Biochemist: The target is a DUF1292 domain-containing protein from a Mollicutes bacterium: MDNIKIKLANGEIISAELISYFELIDTSKKYIFYTKNETVENNLIKMYVSEVISSGSTVNISEKMSEEDWTNLKNIMKSILTGGNNSNIKYLEIGGD

The starting design is a 93-residue minibinder: SVDELEREFLDADEATAARFVDEIEARLERRGIPIFERAEDPPPGLIEMRRDPDTGALYPVLFSDRSRIRPSHNPLRHRIRLLRVLLRQYAAQ

Folding the sequences together gives this model.
Amino acid sequence: MDNIKIKLANGEIISAELISYFELIDTSKKYIFYTKNETVENNLIKMYVSEVISSGSTVNISEKMSEEDWTNLKNIMKSILTGGNNSNIKYLEIGGD
Amino acid sequence: SVDELEREFLDADEATAARFVDEIEARLERRGIPIFERAEDPPPGLIEMRRDPDTGALYPVLFSDRSRIRPSHNPLRHRIRLLRVLLRQYAAQ
Repeated sequence: MDNIKIKLANGEIISAELISYFELIDTSKKYIFYTKNETVENNLIKMYVSEVISSGSTVNISEKMSEEDWTNLKNIMKSILTGGNNSNIKYLEIGGD
Repeated sequence: SVDELEREFLDADEATAARFVDEIEARLERRGIPIFERAEDPPPGLIEMRRDPDTGALYPVLFSDRSRIRPSHNPLRHRIRLLRVLLRQYAAQ
């Protein structure tokens, strides 16, 4: 639904579809779930998960995620999917006009 | 159909929805199909920030000319988007 553009380190600009964007209140870390709309084996849709890190005027998408962060994020994804209230999640959106 | 599964899932109570998610995950894992993947090489890249010339505030620019980041008042949208990814993977089986 919402399209975002990501500028890669080599200067290439790619389009991605934003799935979810949120901050975890306990850690103040922000995360983005997105897809590059790639066709992969067996018609699967590849979803990417990255931490969003601000540095001055720049906002980066992190390359690496610890096993602890990964495990926590999987539980958070399940929480989002089941629709339960999770007071630790502050949902964000990218607004247009 | 994916639309029918989505409606059934959204109408379910939390415990029933959790069982559907666990069942779908287990089914995909038995086939060696991950529900989602971590970021890969090459790295995902960069979201640029711009400075509002009137207020001096920084805001992220995601190369969508109209994007601003703000609190979401619609958590259901996040759930539906994530669910549709999951259901498309499930339906591809």

Where do they meet?

Structural biologist: The binder covers a hydrophobic patch around the target's I19, M47, W70, M77 and L81, pairs with its strands, and follows its C-terminal tail. All the structures and binding outcomes here are predicted, not measured.

Biochemist: Is mutating the binder with A18->T/S67->Y/R70->K bad news for binding?

Structural biologist: Neither good nor bad, by prediction, so the starting design remains the current lead. Y67 lies against the target's I94 to G96, while K70 keeps arginine's backbone hydrogen bond to target E93 but loses the salt bridge. Gain and loss may cancel.

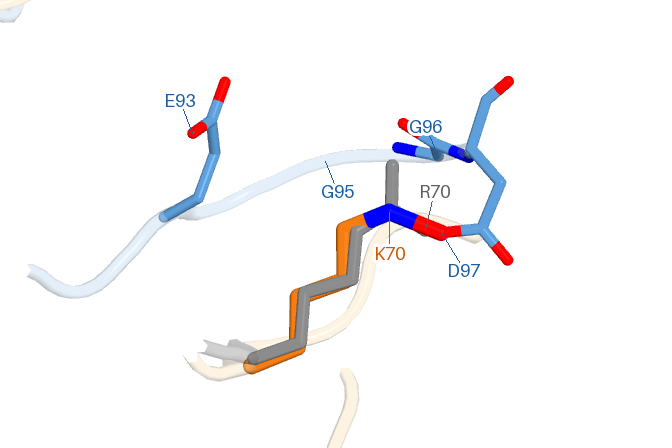
R70->K near target E93 and G95 to D97, with the old side chain gray, the new one orange and target residues blue. Throughout, dashed lines are the polar contacts of just the one model drawn; the description keeps to bonds found in a majority of the models.

Biochemist: Should E25->K/I33->V/L58->A/R88->A go into affinity maturation?

Structural biologist: No, it is predicted to undermine binding, and no reliable complex emerges. Helical E25 formed a salt bridge with target K78, which lysine might repel. Shortening I33 and R88 could also weaken their contacts with target L44 and I45.

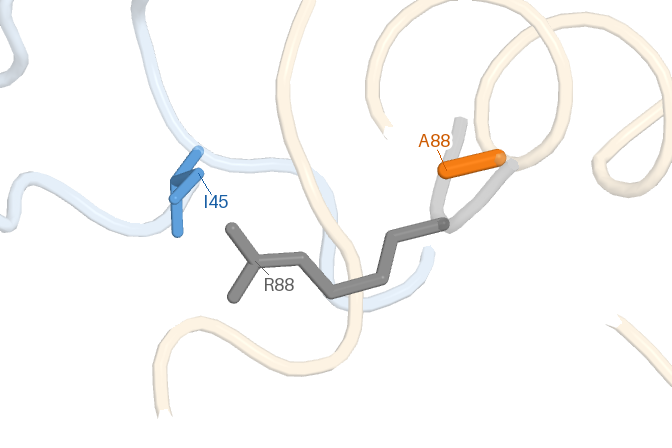
R88->A beside target I45.

Biochemist: Does F36->L/L46->S/H73->S gain or lose affinity?

Structural biologist: It gains predicted affinity and becomes the current lead. Loop residue 36 still meets the target's M47, W70 and M77, but as leucine it trades K74 for F33 and V49, perhaps fitting that hydrophobic pocket better. S46 retains the backbone bond to target K7, and position 73 has no consistent contact either way.

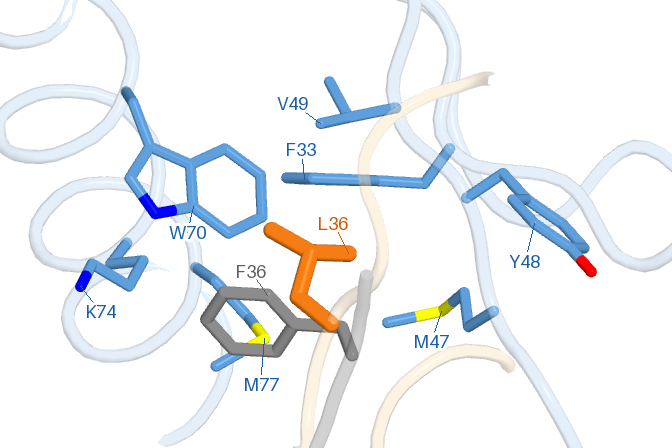
F36->L among target F33, M47, V49, W70 and M77.

Biochemist: Is E48->F/R70->H/L82->Y bad news?

Structural biologist: Yes, modelled binding is far worse, with no convincing placement. L82, on the binder's third helix, nestles among target I19, M47, M77, I80 and L81. A bulky, polar-tipped tyrosine may not fit there, though the other mutations could contribute.

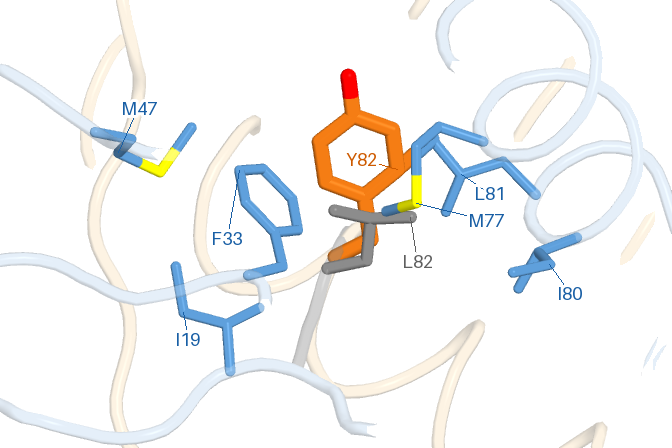
L82->Y among target I19, M47, M77, I80 and L81.

Biochemist: Should I35->M/P43->L/H78->F go forward?

Structural biologist: No, it is expected to weaken binding. Phenylalanine at helical position 78 still touches target S20 and Y91 but cannot make histidine's hydrogen bond to S20, a plausible cost. Positions 35 and 43 keep their contacts.

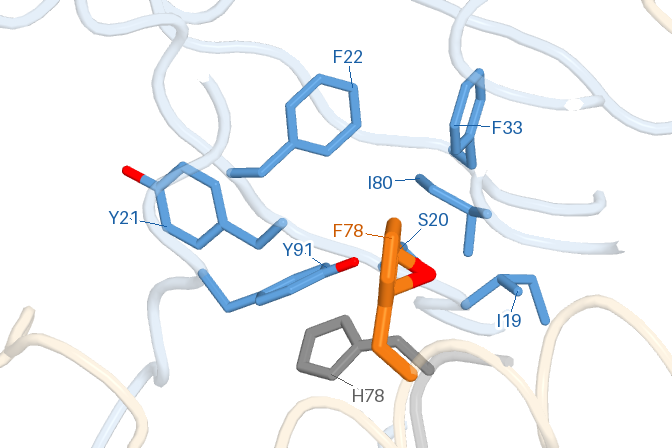
H78->F near target S20, Y21 and Y91.

Biochemist: Does M49->F/S67->I/P75->D/L82->I gain or lose affinity?

Structural biologist: It loses heavily in the prediction, and the docking becomes uncertain. Isoleucine branches nearer the backbone than leucine, so the pocket around binder position 82 may select for shape. But P75->D also puts a charge where proline met target Y91, so the blame is unresolved.

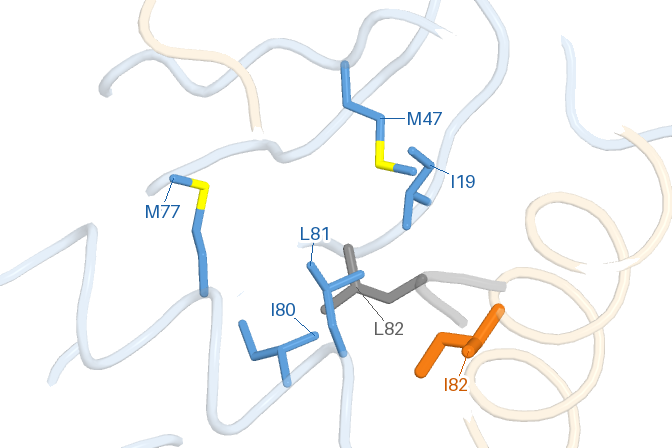
L82->I among target I19, M47, M77, I80 and L81.

Biochemist: Is A39->P/P44->A/F63->K/I69->R bad news?

Structural biologist: No, it is very good news for predicted binding, and this becomes the current lead. Loop residue 63, previously without a stable partner, now bonds backbone to backbone with target N3. R69 leaves target Y21 for G96 and D97, hydrogen-bonding to the D97 backbone, and P39 takes over from position 44 against target E63. The binder also shifts, shedding backbone bonds to target Y91, E93 and G95, so no single mutation earns the credit.

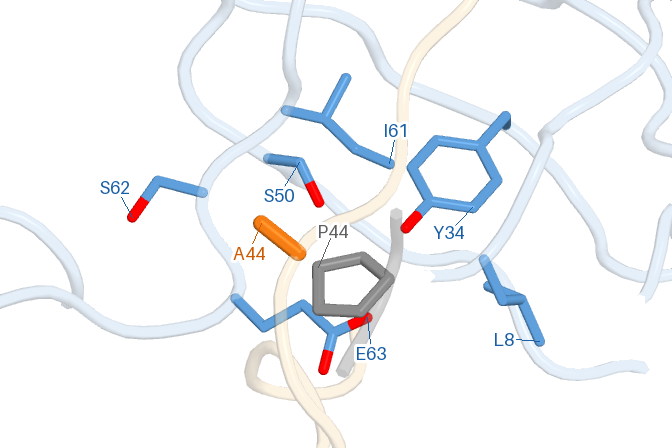
P44->A near target L8, I61 and E63.

Biochemist: Should E37->D/L62->I/L86->E go into affinity maturation?

Structural biologist: No, computed binding falls sharply, leaving no trustworthy complex. L86 rested against target L81, a poor neighbour for a carboxylate. Shortening E37 beside target K46 and Y48, or reshaping L62 beside target L18, may add to the damage.

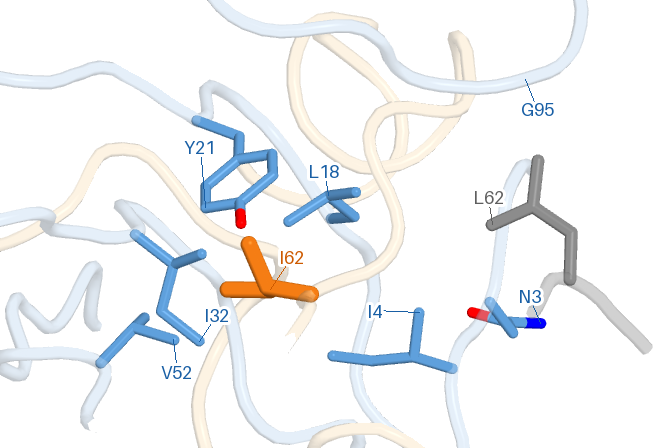
L62->I near target I4, L18 and G95, with the variant overlaid on the earlier design's pose.

Biochemist: Does E40->D/P42->A/R79->E gain or lose affinity?

Structural biologist: It loses a great deal of predicted affinity and finds no dependable binding mode. Positions 40 and 42 had little contact, so I suspect R79. It hydrogen-bonded to the backbone of target L81 and T82, at a helix end where exposed carbonyls suit a positive donor better than glutamate.

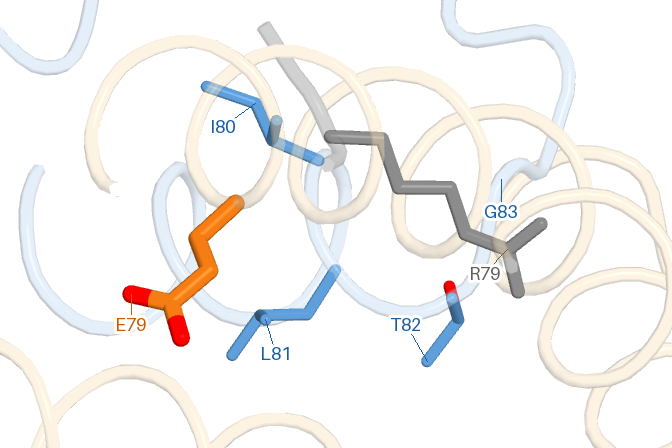
R79->E by target I80 to G83, with the variant overlaid on the earlier design's pose.

Biochemist: Is E48->K/R69->L/R79->I bad news?

Structural biologist: Yes, very bad in the model. I79 retains only target I80, and L69 merely grazes target G96. Both arginines' hydrogen bonds to the target backbone disappear, which probably matters more than the charge reversal at peripheral position 48.

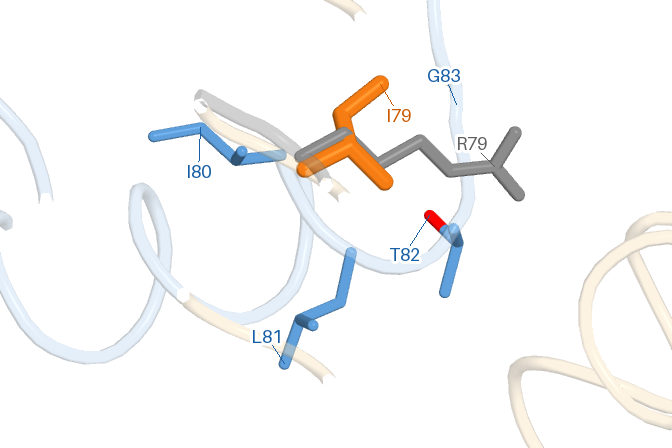
R79->I by target I80 to G83.

Biochemist: Should E25->D/L36->Q/D41->S go forward?

Structural biologist: No, it is expected to hurt binding badly, and the binder cannot be placed reliably. Glutamine would bring a polar amide into the hydrophobic pocket L36 filled, and the shorter D25 may struggle to reach target K78.

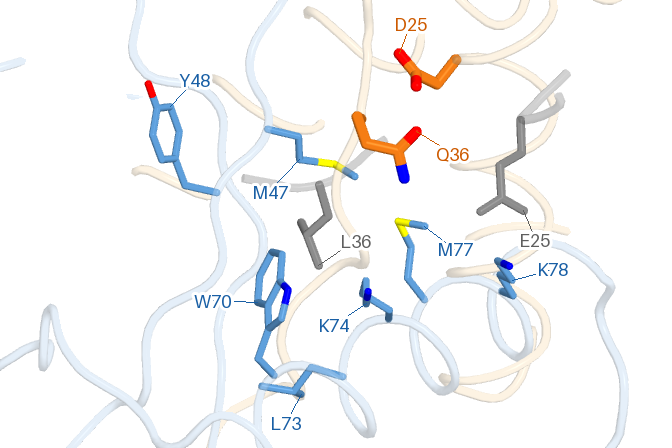
L36->Q and E25->D near target M47, W70, M77 and K78, with the variant overlaid on the earlier design's pose.

Biochemist: Does E14->Q/G45->S/A92->V gain or lose affinity?

Structural biologist: It loses predicted affinity, though the mutated positions don't explain why. Strand residue S45 keeps its backbone bond to target I61 and adds side-chain contacts, while V92 settles against target N43. Elsewhere, both R69 and R81 loosen their hold on target D97.

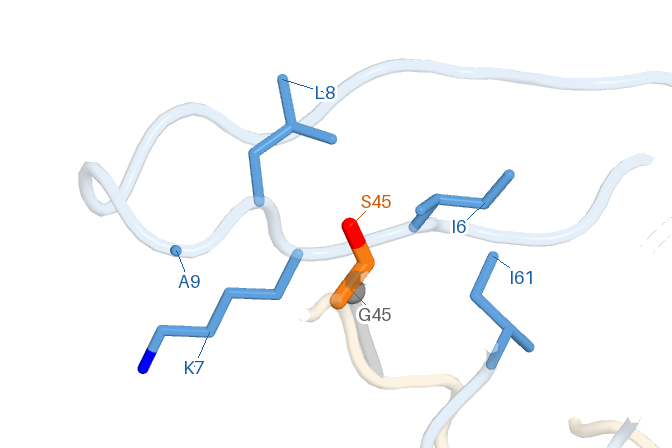
G45->S near target K7, L8 and I61.

Biochemist: Is L36->V/R38->V/L58->V bad news?

Structural biologist: Yes, predicted binding drops steeply, with no credible complex. Valine may be too short to fill the pocket at 36. At 38, it cannot reproduce arginine's salt bridge to target E67 and probably covers less of target W70.

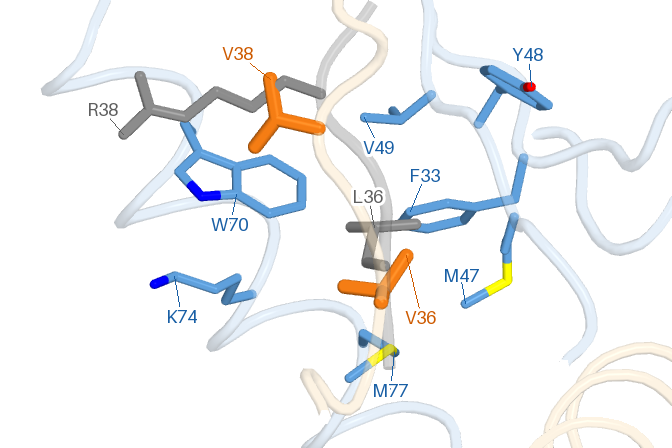
L36->V and R38->V near target M47, V49, W70 and M77.

Biochemist: Should E40->R/R79->Y/V85->F go into affinity maturation?

Structural biologist: No, modelled binding is much weaker and the binder shifts. Y79 touches target L81 but makes neither of arginine's hydrogen bonds. F85 loses valine's contacts with target I19 and T35, perhaps because the ring is too large.

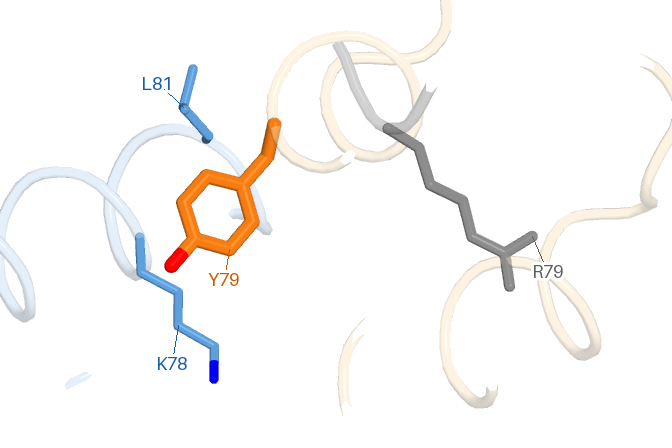
R79->Y near target K78 and L81, with the old binder overlaid on the new pose.

Biochemist: Does I33->H/P43->G/L86->M gain or lose affinity?

Structural biologist: It gains, by prediction, and becomes the current lead. Glycine gives loop position 43 a backbone NH, which proline lacks, and that may explain its new hydrogen bond to target E63. H33 and M86 preserve contacts with target L44 and L81, and binder I35 gains a backbone bond to target M47.

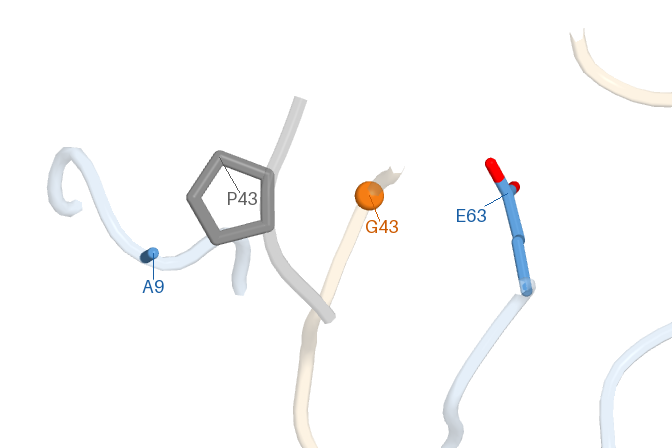
P43->G near target A9 and E63.

Biochemist: Is E37->G/R69->I/V85->A bad news?

Structural biologist: Yes, the computed loss is large. G37 adds a backbone bond to target V49 but gives up contact with K46 and Y48. I69 swings back from target D97 toward Y21, and A85 hardly reaches target I19 and M47. These losses seem to outweigh the extra bond.

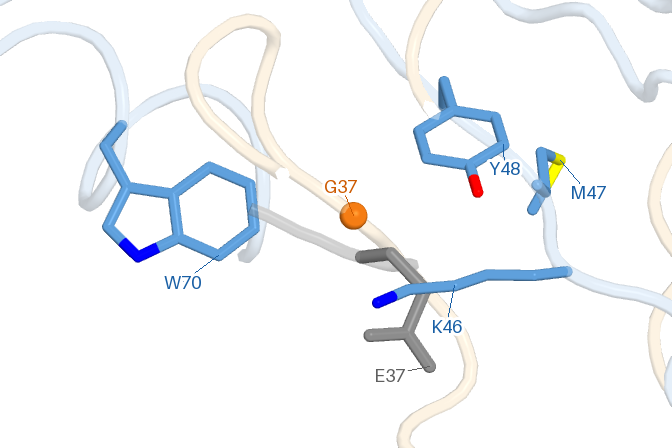
E37->G near target K46, M47 and Y48.

Biochemist: Should I47->V/L62->A/S73->H go forward?

Structural biologist: No, it is predicted to weaken binding. V47 keeps its backbone bond to target V59 but no longer packs against I6, V59 and I61. A62 loses target L18, I94 and G95. H73 adds contact with target Y91, apparently too little to compensate.

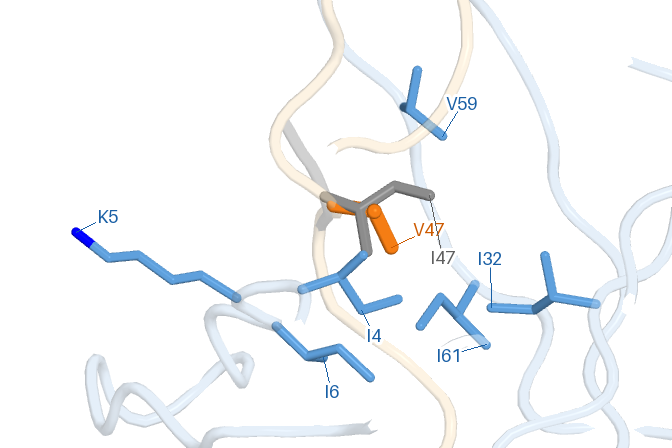
I47->V near target I6, V59 and I61.

Biochemist: Which design is best overall?

Structural biologist: The one combining F36->L/L46->S/H73->S, A39->P/P44->A/F63->K/I69->R and I33->H/P43->G/L86->M. Its interface is confidently modelled, and its predicted binding is far better than the starting design's.

Its sequence is: SVDELEREFLDADEATAARFVDEIEARLERRGHPILERPEDPGAGSIEMRRDPDTGALYPVLKSDRSRRRPSSNPLRHRIRLLRVMLRQYAAQ

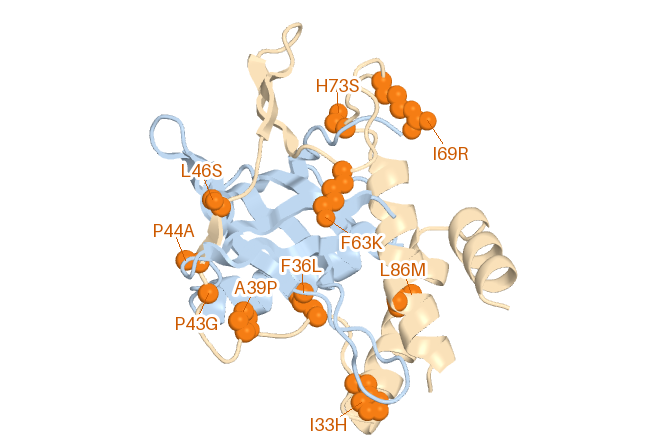
The final complex, with the target pale blue, the binder pale orange and side chains that differ from the start as orange spheres.

Biochemist: What does this target want from a binder?

Structural biologist: Mutations came in groups, so individual preferences are inferences. The predictions favor well-fitted hydrophobic side chains on the binder: leucine at 36 and 82 in the patch around target M47 and M77, valine at 85, methionine or leucine at 86, and I47 and L62 at full size.

They also favor binder side chains that hydrogen-bond to the target: R79 at the helix end, R69 at the tail and H78 at target S20. Binder R38 supplies a salt bridge to target E67, and E37 rests against target K46 and Y48. Binder residues 44 to 47 pair with the target through their backbone, where small side chains suffice at 44 to 46, and neighbouring G43 bonds to target E63.

They disfavor polar or charged groups in the hydrophobic patch, shrinking the hydrophobic anchors, aromatic bulk at 82 or 85, and above all replacing R79, since every variant that does so is predicted to bind far worse.